The starting design was a 90-residue minibinder directed at the molybdopterin synthase sulfur carrier subunit from Microbacteriaceae. All structures and outcomes described here were computationally predicted, and none was tested experimentally.

Target sequence: MTRATLRFFAAARAAVGLDEQVVELPDDERATVGRLLAEVRPVEGTSAADWRDVLLRCSFLVDGLTTRDREQLVADGDVVDVMPPFAGG

Starting binder sequence: SSIRDFLRKNRDALRRLGAQNRVAKNFIELFGIQGGTISEAVDILQEYFRKNRDNPKVREAVLGLLRLMYEATSDPALKAKILRVIKEVQ

In silico complex, binder last:
Amino acid sequence: MTRATLRFFAAARAAVGLDEQVVELPDDERATVGRLLAEVRPVEGTSAADWRDVLLRCSFLVDGLTTRDREQLVADGDVVDVMPPFAGG
Amino acid sequence: SSIRDFLRKNRDALRRLGAQNRVAKNFIELFGIQGGTISEAVDILQEYFRKNRDNPKVREAVLGLLRLMYEATSDPALKAKILRVIKEVQ
Repeated sequence: MTRATLRFFAAARAAVGLDEQVVELPDDERATVGRLLAEVRPVEGTSAADWRDVLLRCSFLVDGLTTRDREQLVADGDVVDVMPPFAGG
Repeated sequence: SSIRDFLRKNRDALRRLGAQNRVAKNFIELFGIQGGTISEAVDILQEYFRKNRDNPKVREAVLGLLRLMYEATSDPALKAKILRVIKEVQ
């Protein structure tokens, strides 16, 4: 089992309705950022229009590594910080 | 106040901070990818500190970045916001 914690920030937290979610994947699956995101279970009744679109635009901190690559491997016990894009600029 | 201008104008100080603190280095990289405003970056730093209160590397990184942002902006409302977050993190 690969067990990782997704932590949601700012607009990603608002879109999912959760501060964090623990995801467990069987050992026979490649544990990537994208695979973990497929297991996200938003709180029912959140007001976010389309949480999937928000997550598509996010960057990630994986055990201290900044990446946008959904193929980034995630180790058991890792924390993945989900960082939404900024609207300004 | 754009984060890209901040990163460009403070390159040497940010490189030194990132060399001393991996958490700071990761945020400097994140901000370079995302762009946006200093105010949005301050919001992310505050939330990250709140989720990592017991980690002195996080506190040091967040304070270092916030202090550089404080000195880099002239907007009084933004300075006041940054100062409020610095006081929380200290």

The binder met the target mainly through its second and third helices. On helix 2, Phe27 and Leu30 covered a patch formed by target Leu61, Thr66 and Met83, while Asn26 lay against target Gly64. Binder Phe31, Gln34, Glu40 and Ile44 gathered around Phe86 in the target's C-terminal tail. Further along helix 3, Glu47, Tyr48 and Lys51 rested on target Phe9. Each mutant was compared with the parent, meaning the best design obtained up to that point.

## Mutant F27D

With F27D, the parent was predicted to remain by far the better binder. Phe27 had rested against target Leu61 and Met83, and the mutant could not be placed reliably on the target. A short, charged carboxylate was probably a poor replacement for a hydrophobic ring in this nonpolar setting.

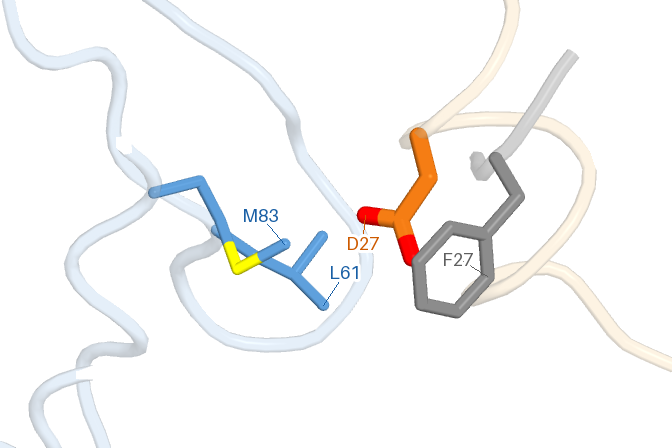
F27D beside target Leu61 and Met83, with the old side chain in gray, the new one in orange and target residues in blue. These views use one predicted model apiece and draw its polar contacts as dashes; the text counts only contacts that most of the models share.

## Mutant E47S

Benchmarked against the parent, E47S ranked lower for predicted binding. Glu47 had touched target Phe9, hydrogen-bonded to the Ala10 backbone and formed a salt bridge with Arg13. Serine kept only the Phe9 contact, presumably lacking the reach and charge for the rest.

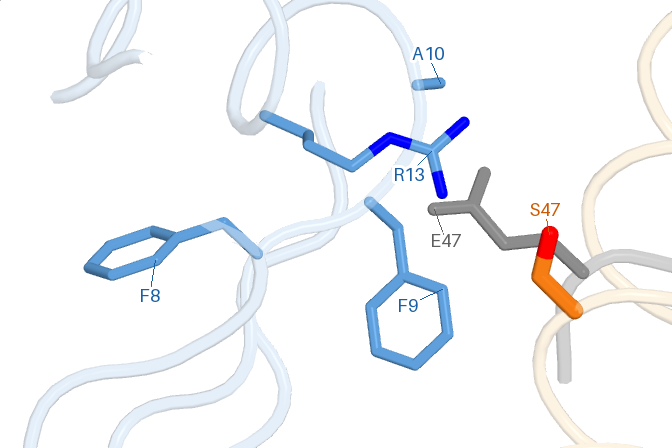
E47S with target Phe9, Ala10 and Arg13.

## Mutant E40N

The E40N substitution left predicted binding essentially as it was. Asparagine still lay against target Phe86, and its hydrogen bond went to that residue's backbone instead of Ala87's. Binder Leu30 and Ala41 also gained contact with Phe86, and binder Gln34 bonded to target Ser59. A neutral polar group apparently served about as well here, but the substitution was not retained.

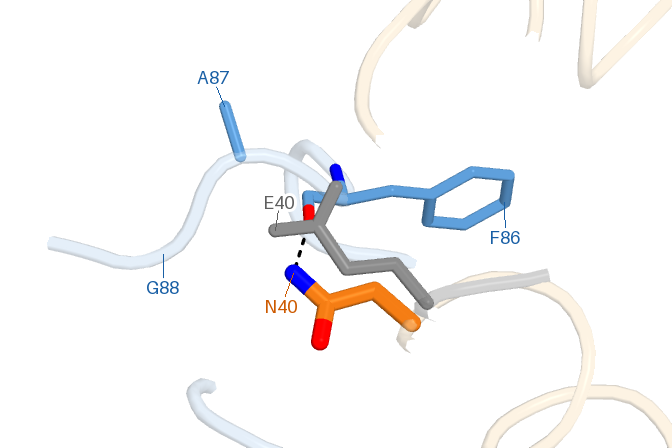
E40N with target Phe86, Ala87 and Gly88.

## Mutant F27Y

F27Y was expected to leave the parent much the stronger binder. No dependable binding mode emerged, although the ring that had met target Leu61 and Met83 was preserved. The added hydroxyl may have been too bulky or too polar for this site, suggesting that aromatic character alone was insufficient.

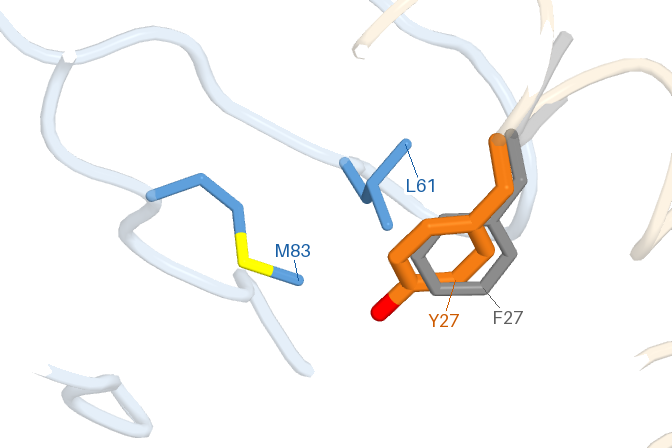
F27Y with target Leu61 and Met83.

## Mutant N26H

Relative to the parent, N26H ranked far lower for computed binding. Asn26 had sat against target Gly64, hydrogen-bonding to its backbone, and had used its own backbone to bond to target Thr66. The mutant's position on the target was uncertain. An imidazole ring plausibly needed more room than this close approach allowed.

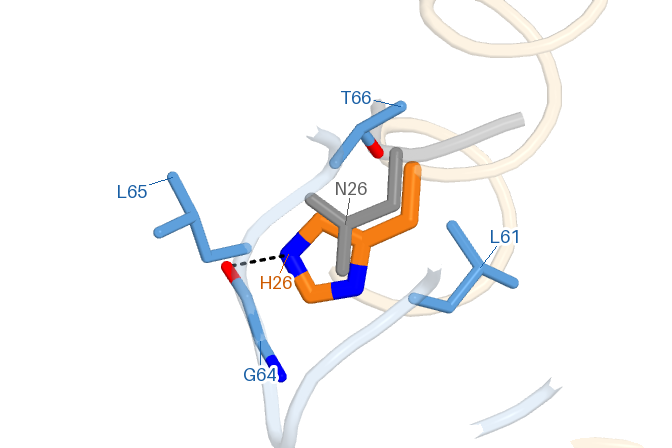
N26H with target Leu61, Gly64 and Thr66.

## Mutant E47Q

The effect of E47Q was to reduce predicted binding. Glutamine retained the contact with target Phe9 and the bond to the Ala10 backbone, but lost the Arg13 salt bridge. Because the two side chains are nearly the same shape, this pointed to a contribution from the charge itself.

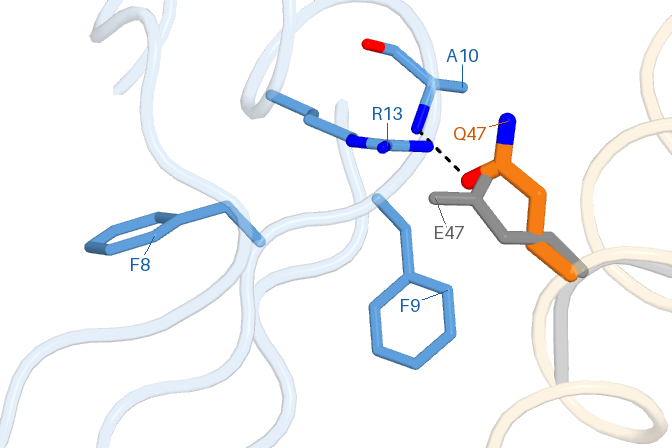
E47Q with target Phe9, Ala10 and Arg13.

## Mutant K51N

With K51N, the parent was modelled as the better binder by a wide margin. Lys51 had stretched across target Arg7 and Phe9, near the like-charged Arg13. Asparagine removed that possible repulsion, yet no reliable complex was obtained. The reach of a long side chain seemed to matter more than the charge penalty.

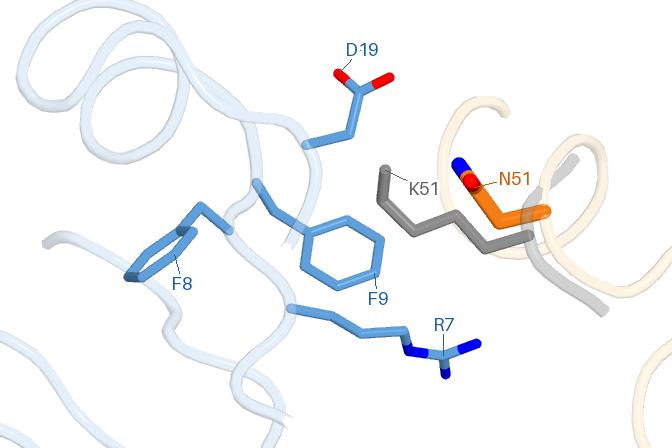
K51N with target Arg7, Phe9 and Asp19.

## Mutant E47I

Set against the parent, E47I ranked much lower for predicted binding, and its placement could not be established. Isoleucine could offer neither glutamate's hydrogen bond to the target Ala10 backbone nor its pairing with Arg13. Its branched, nonpolar bulk may also have fitted poorly beside those polar groups.

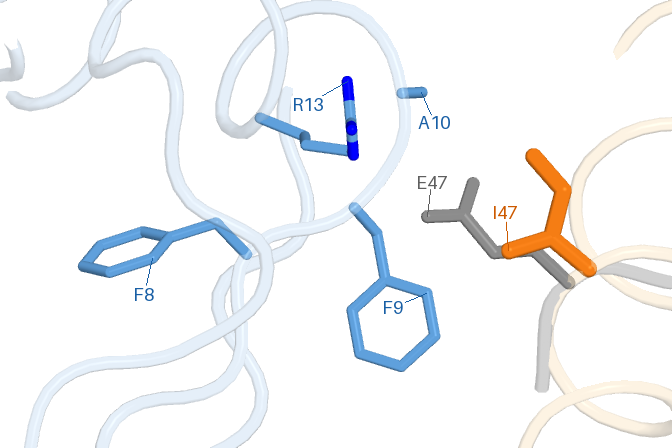
E47I with target Phe9, Ala10 and Arg13.

## Mutant N26Y

N26Y sharply reduced predicted binding and gave no trustworthy arrangement of the two chains. As with histidine, a ring had replaced the small amide next to target Gly64 and Thr66, strengthening the inference that space there was limited.

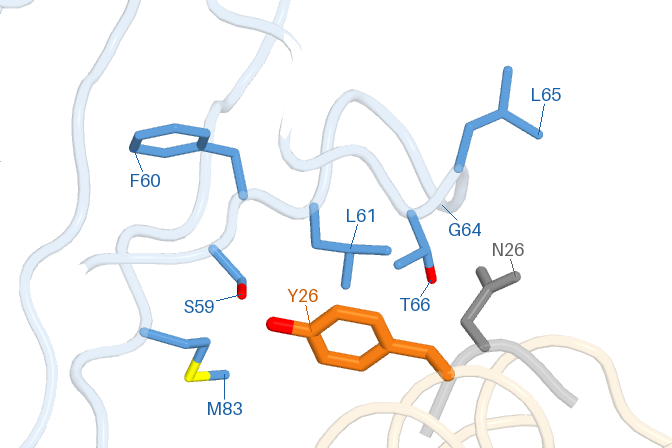
N26Y with target Leu61, Gly64, Thr66 and Met83.

## Mutant L30D

L30D was predicted to leave the parent well ahead as a binder. Leu30 had covered target Thr66 and Met83, whereas the mutant found no well-defined position. Aspartate probably sacrificed that nonpolar contact and would have been costly to shield from water.

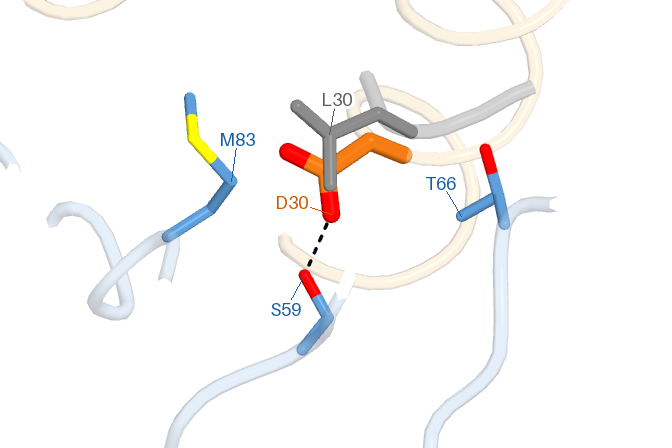
L30D with target Ser59, Thr66 and Met83.

## Mutant R22K

Benchmarked against the parent, R22K ranked higher for predicted binding. Arg22, on helix 2, had only grazed target Gly64, and lysine made no persistent contact with the target. The contacts therefore did not explain the gain. This mutant became the parent.

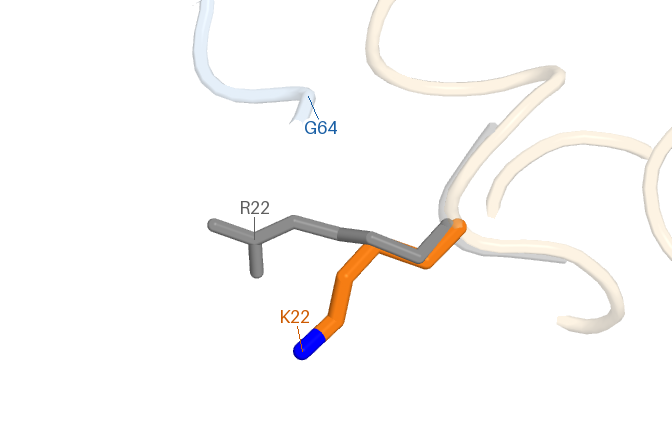
R22K with target Gly64.

## Mutant L30I

The L30I substitution greatly weakened predicted binding. Isoleucine kept the contact with target Met83 but exchanged Thr66 for Leu61. Around it, binder Asn26 gained contact with target Leu61, Glu29 bonded to Thr66 and Phe31 met Phe86. However, binder Asn26 lost its backbone bond to target Thr66, Gln34 left Phe86 and Lys51 left Arg7. Branching nearer the backbone may have shifted the helix, implying that shape mattered as well as hydrophobicity.

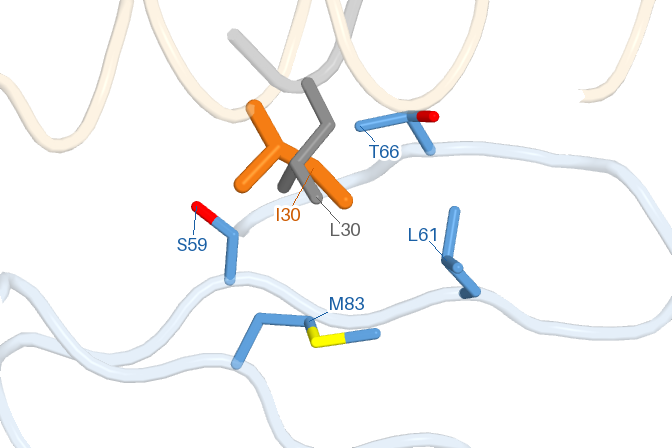
L30I with target Leu61, Thr66 and Met83.

## Mutant E47D

With E47D, the parent was expected to remain the better binder. Aspartate preserved the contact with target Phe9 and the Arg13 salt bridge, but not the bond to the Ala10 backbone. Read alongside E47Q, this suggested that both glutamate's length and its charge were useful.

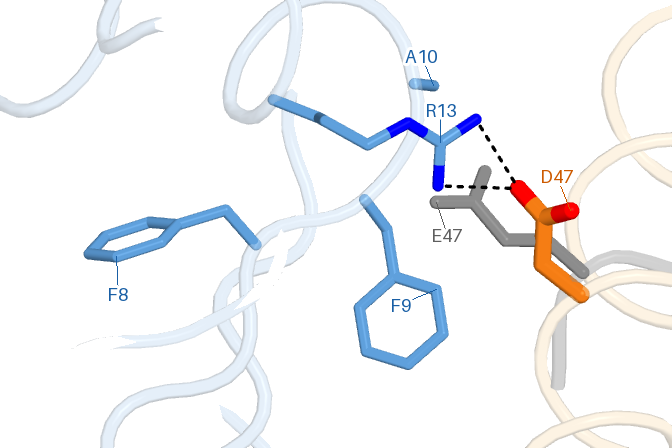
E47D with target Phe9, Ala10 and Arg13.

## Mutant E47K

Compared with the parent, E47K ranked far lower for computed binding and could not be positioned with confidence. Lysine put a positive charge where glutamate had paired with target Arg13, probably turning attraction into repulsion.

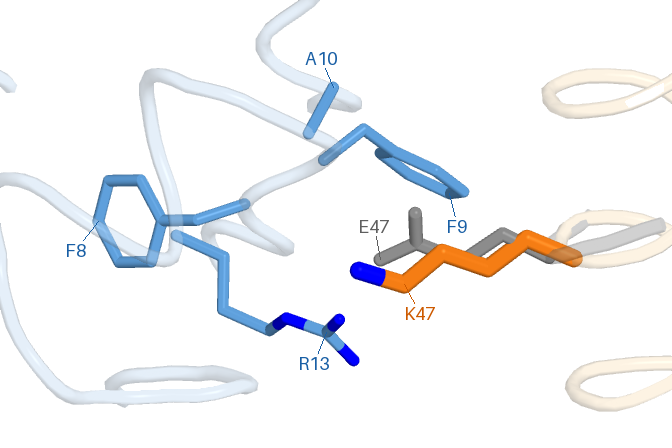
E47K with target Phe9, Ala10 and Arg13.

## Mutant K51R

The effect of K51R was to boost predicted binding. Arginine gave up lysine's contact with target Arg7 but stayed on Phe9, reached Asp19 and hydrogen-bonded to the backbones of Phe8 and Asp19. It remained close to target Arg13. Elsewhere, binder Phe31 gained contact with target Phe86 and Tyr48 bonded to Asp81, while Asn26 lost its bond to the Gly64 backbone. The longer side chain, with its several hydrogen-bond donors, likely anchored this end of helix 3. The substitution joined R22K in the parent.

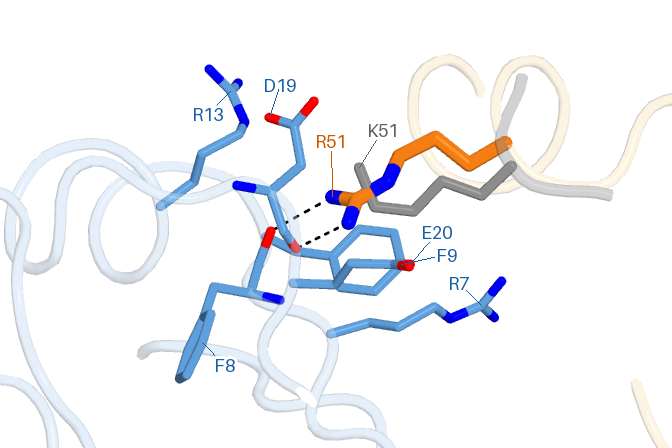
K51R with target Arg7, Phe8, Phe9, Arg13 and Asp19.

## Mutant N26A

With N26A, the parent was predicted to be outperformed as a binder. By this stage Asn26 held only its backbone bond to target Thr66, which alanine preserved. The unchanged contacts did not account for the gain, although shedding an unpaired amide in a tight space, or alanine's preference for helices, may have helped. The substitution was carried forward.

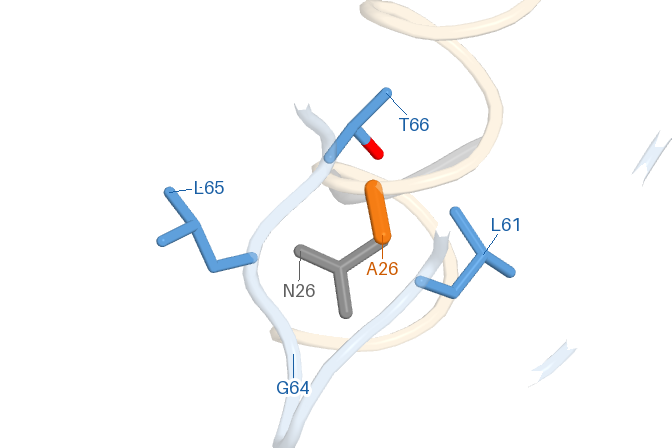
N26A with target Leu61, Gly64 and Thr66.

## Mutant R51K

Benchmarked against the parent, the reversion R51K ranked lower for predicted binding. Lysine stayed on target Phe9 and returned to Arg7, adding a backbone hydrogen bond there, but lost the Asp19 contact and the bonds to the Phe8 and Asp19 backbones. Binder Ile44 also parted from target Phe9, and Tyr48 from Asp81 and Met83. Arginine thus appeared to support its neighbours' contacts as well as its own, and it was kept.

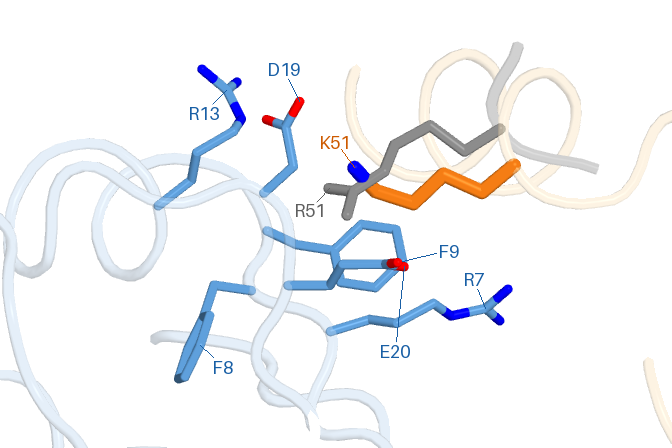
R51K with target Arg7, Phe8, Phe9, Arg13 and Asp19.

## The final design and the target's preferences

The best design combined R22K, N26A and K51R. It ranked far above the starting design for predicted binding, and its interface was modelled with confidence.

Final binder sequence: SSIRDFLRKNRDALRRLGAQNKVAKAFIELFGIQGGTISEAVDILQEYFRRNRDNPKVREAVLGLLRLMYEATSDPALKAKILRVIKEVQ

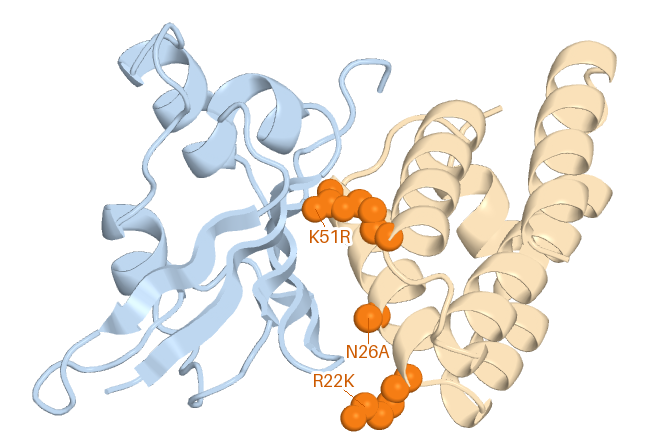
The final complex, with the target in pale blue, the binder in pale orange and the side chains changed by R22K, N26A and K51R as orange spheres.

On helix 2, the predictions favored a closely fitted nonpolar surface over target Leu61, Thr66 and Met83, supplied by binder Phe27 and Leu30. Charge was disfavored at both positions, as were even the conservative changes to Tyr27 and Ile30. Binder position 26 was best kept small and free of rings, with its backbone bonded to target Thr66. Lysine was preferred to arginine at position 22, for reasons that remained unclear.

On helix 3, the predictions favored long, charged side chains flanking target Phe9. Binder position 47 called for glutamate, which reached both the target Ala10 backbone and Arg13; shorter or neutral polar residues fared worse, and isoleucine or lysine much worse. Position 51 called for arginine, bonded to the target Phe8 and Asp19 backbones, with lysine less suitable and the short asparagine to be avoided. Position 40 accepted either glutamate or asparagine. Binder Phe31, Gln34, Ile44 and Tyr48 completed the contacts around target Phe9, Met83 and Phe86, but were never varied, so their preferences remained untested.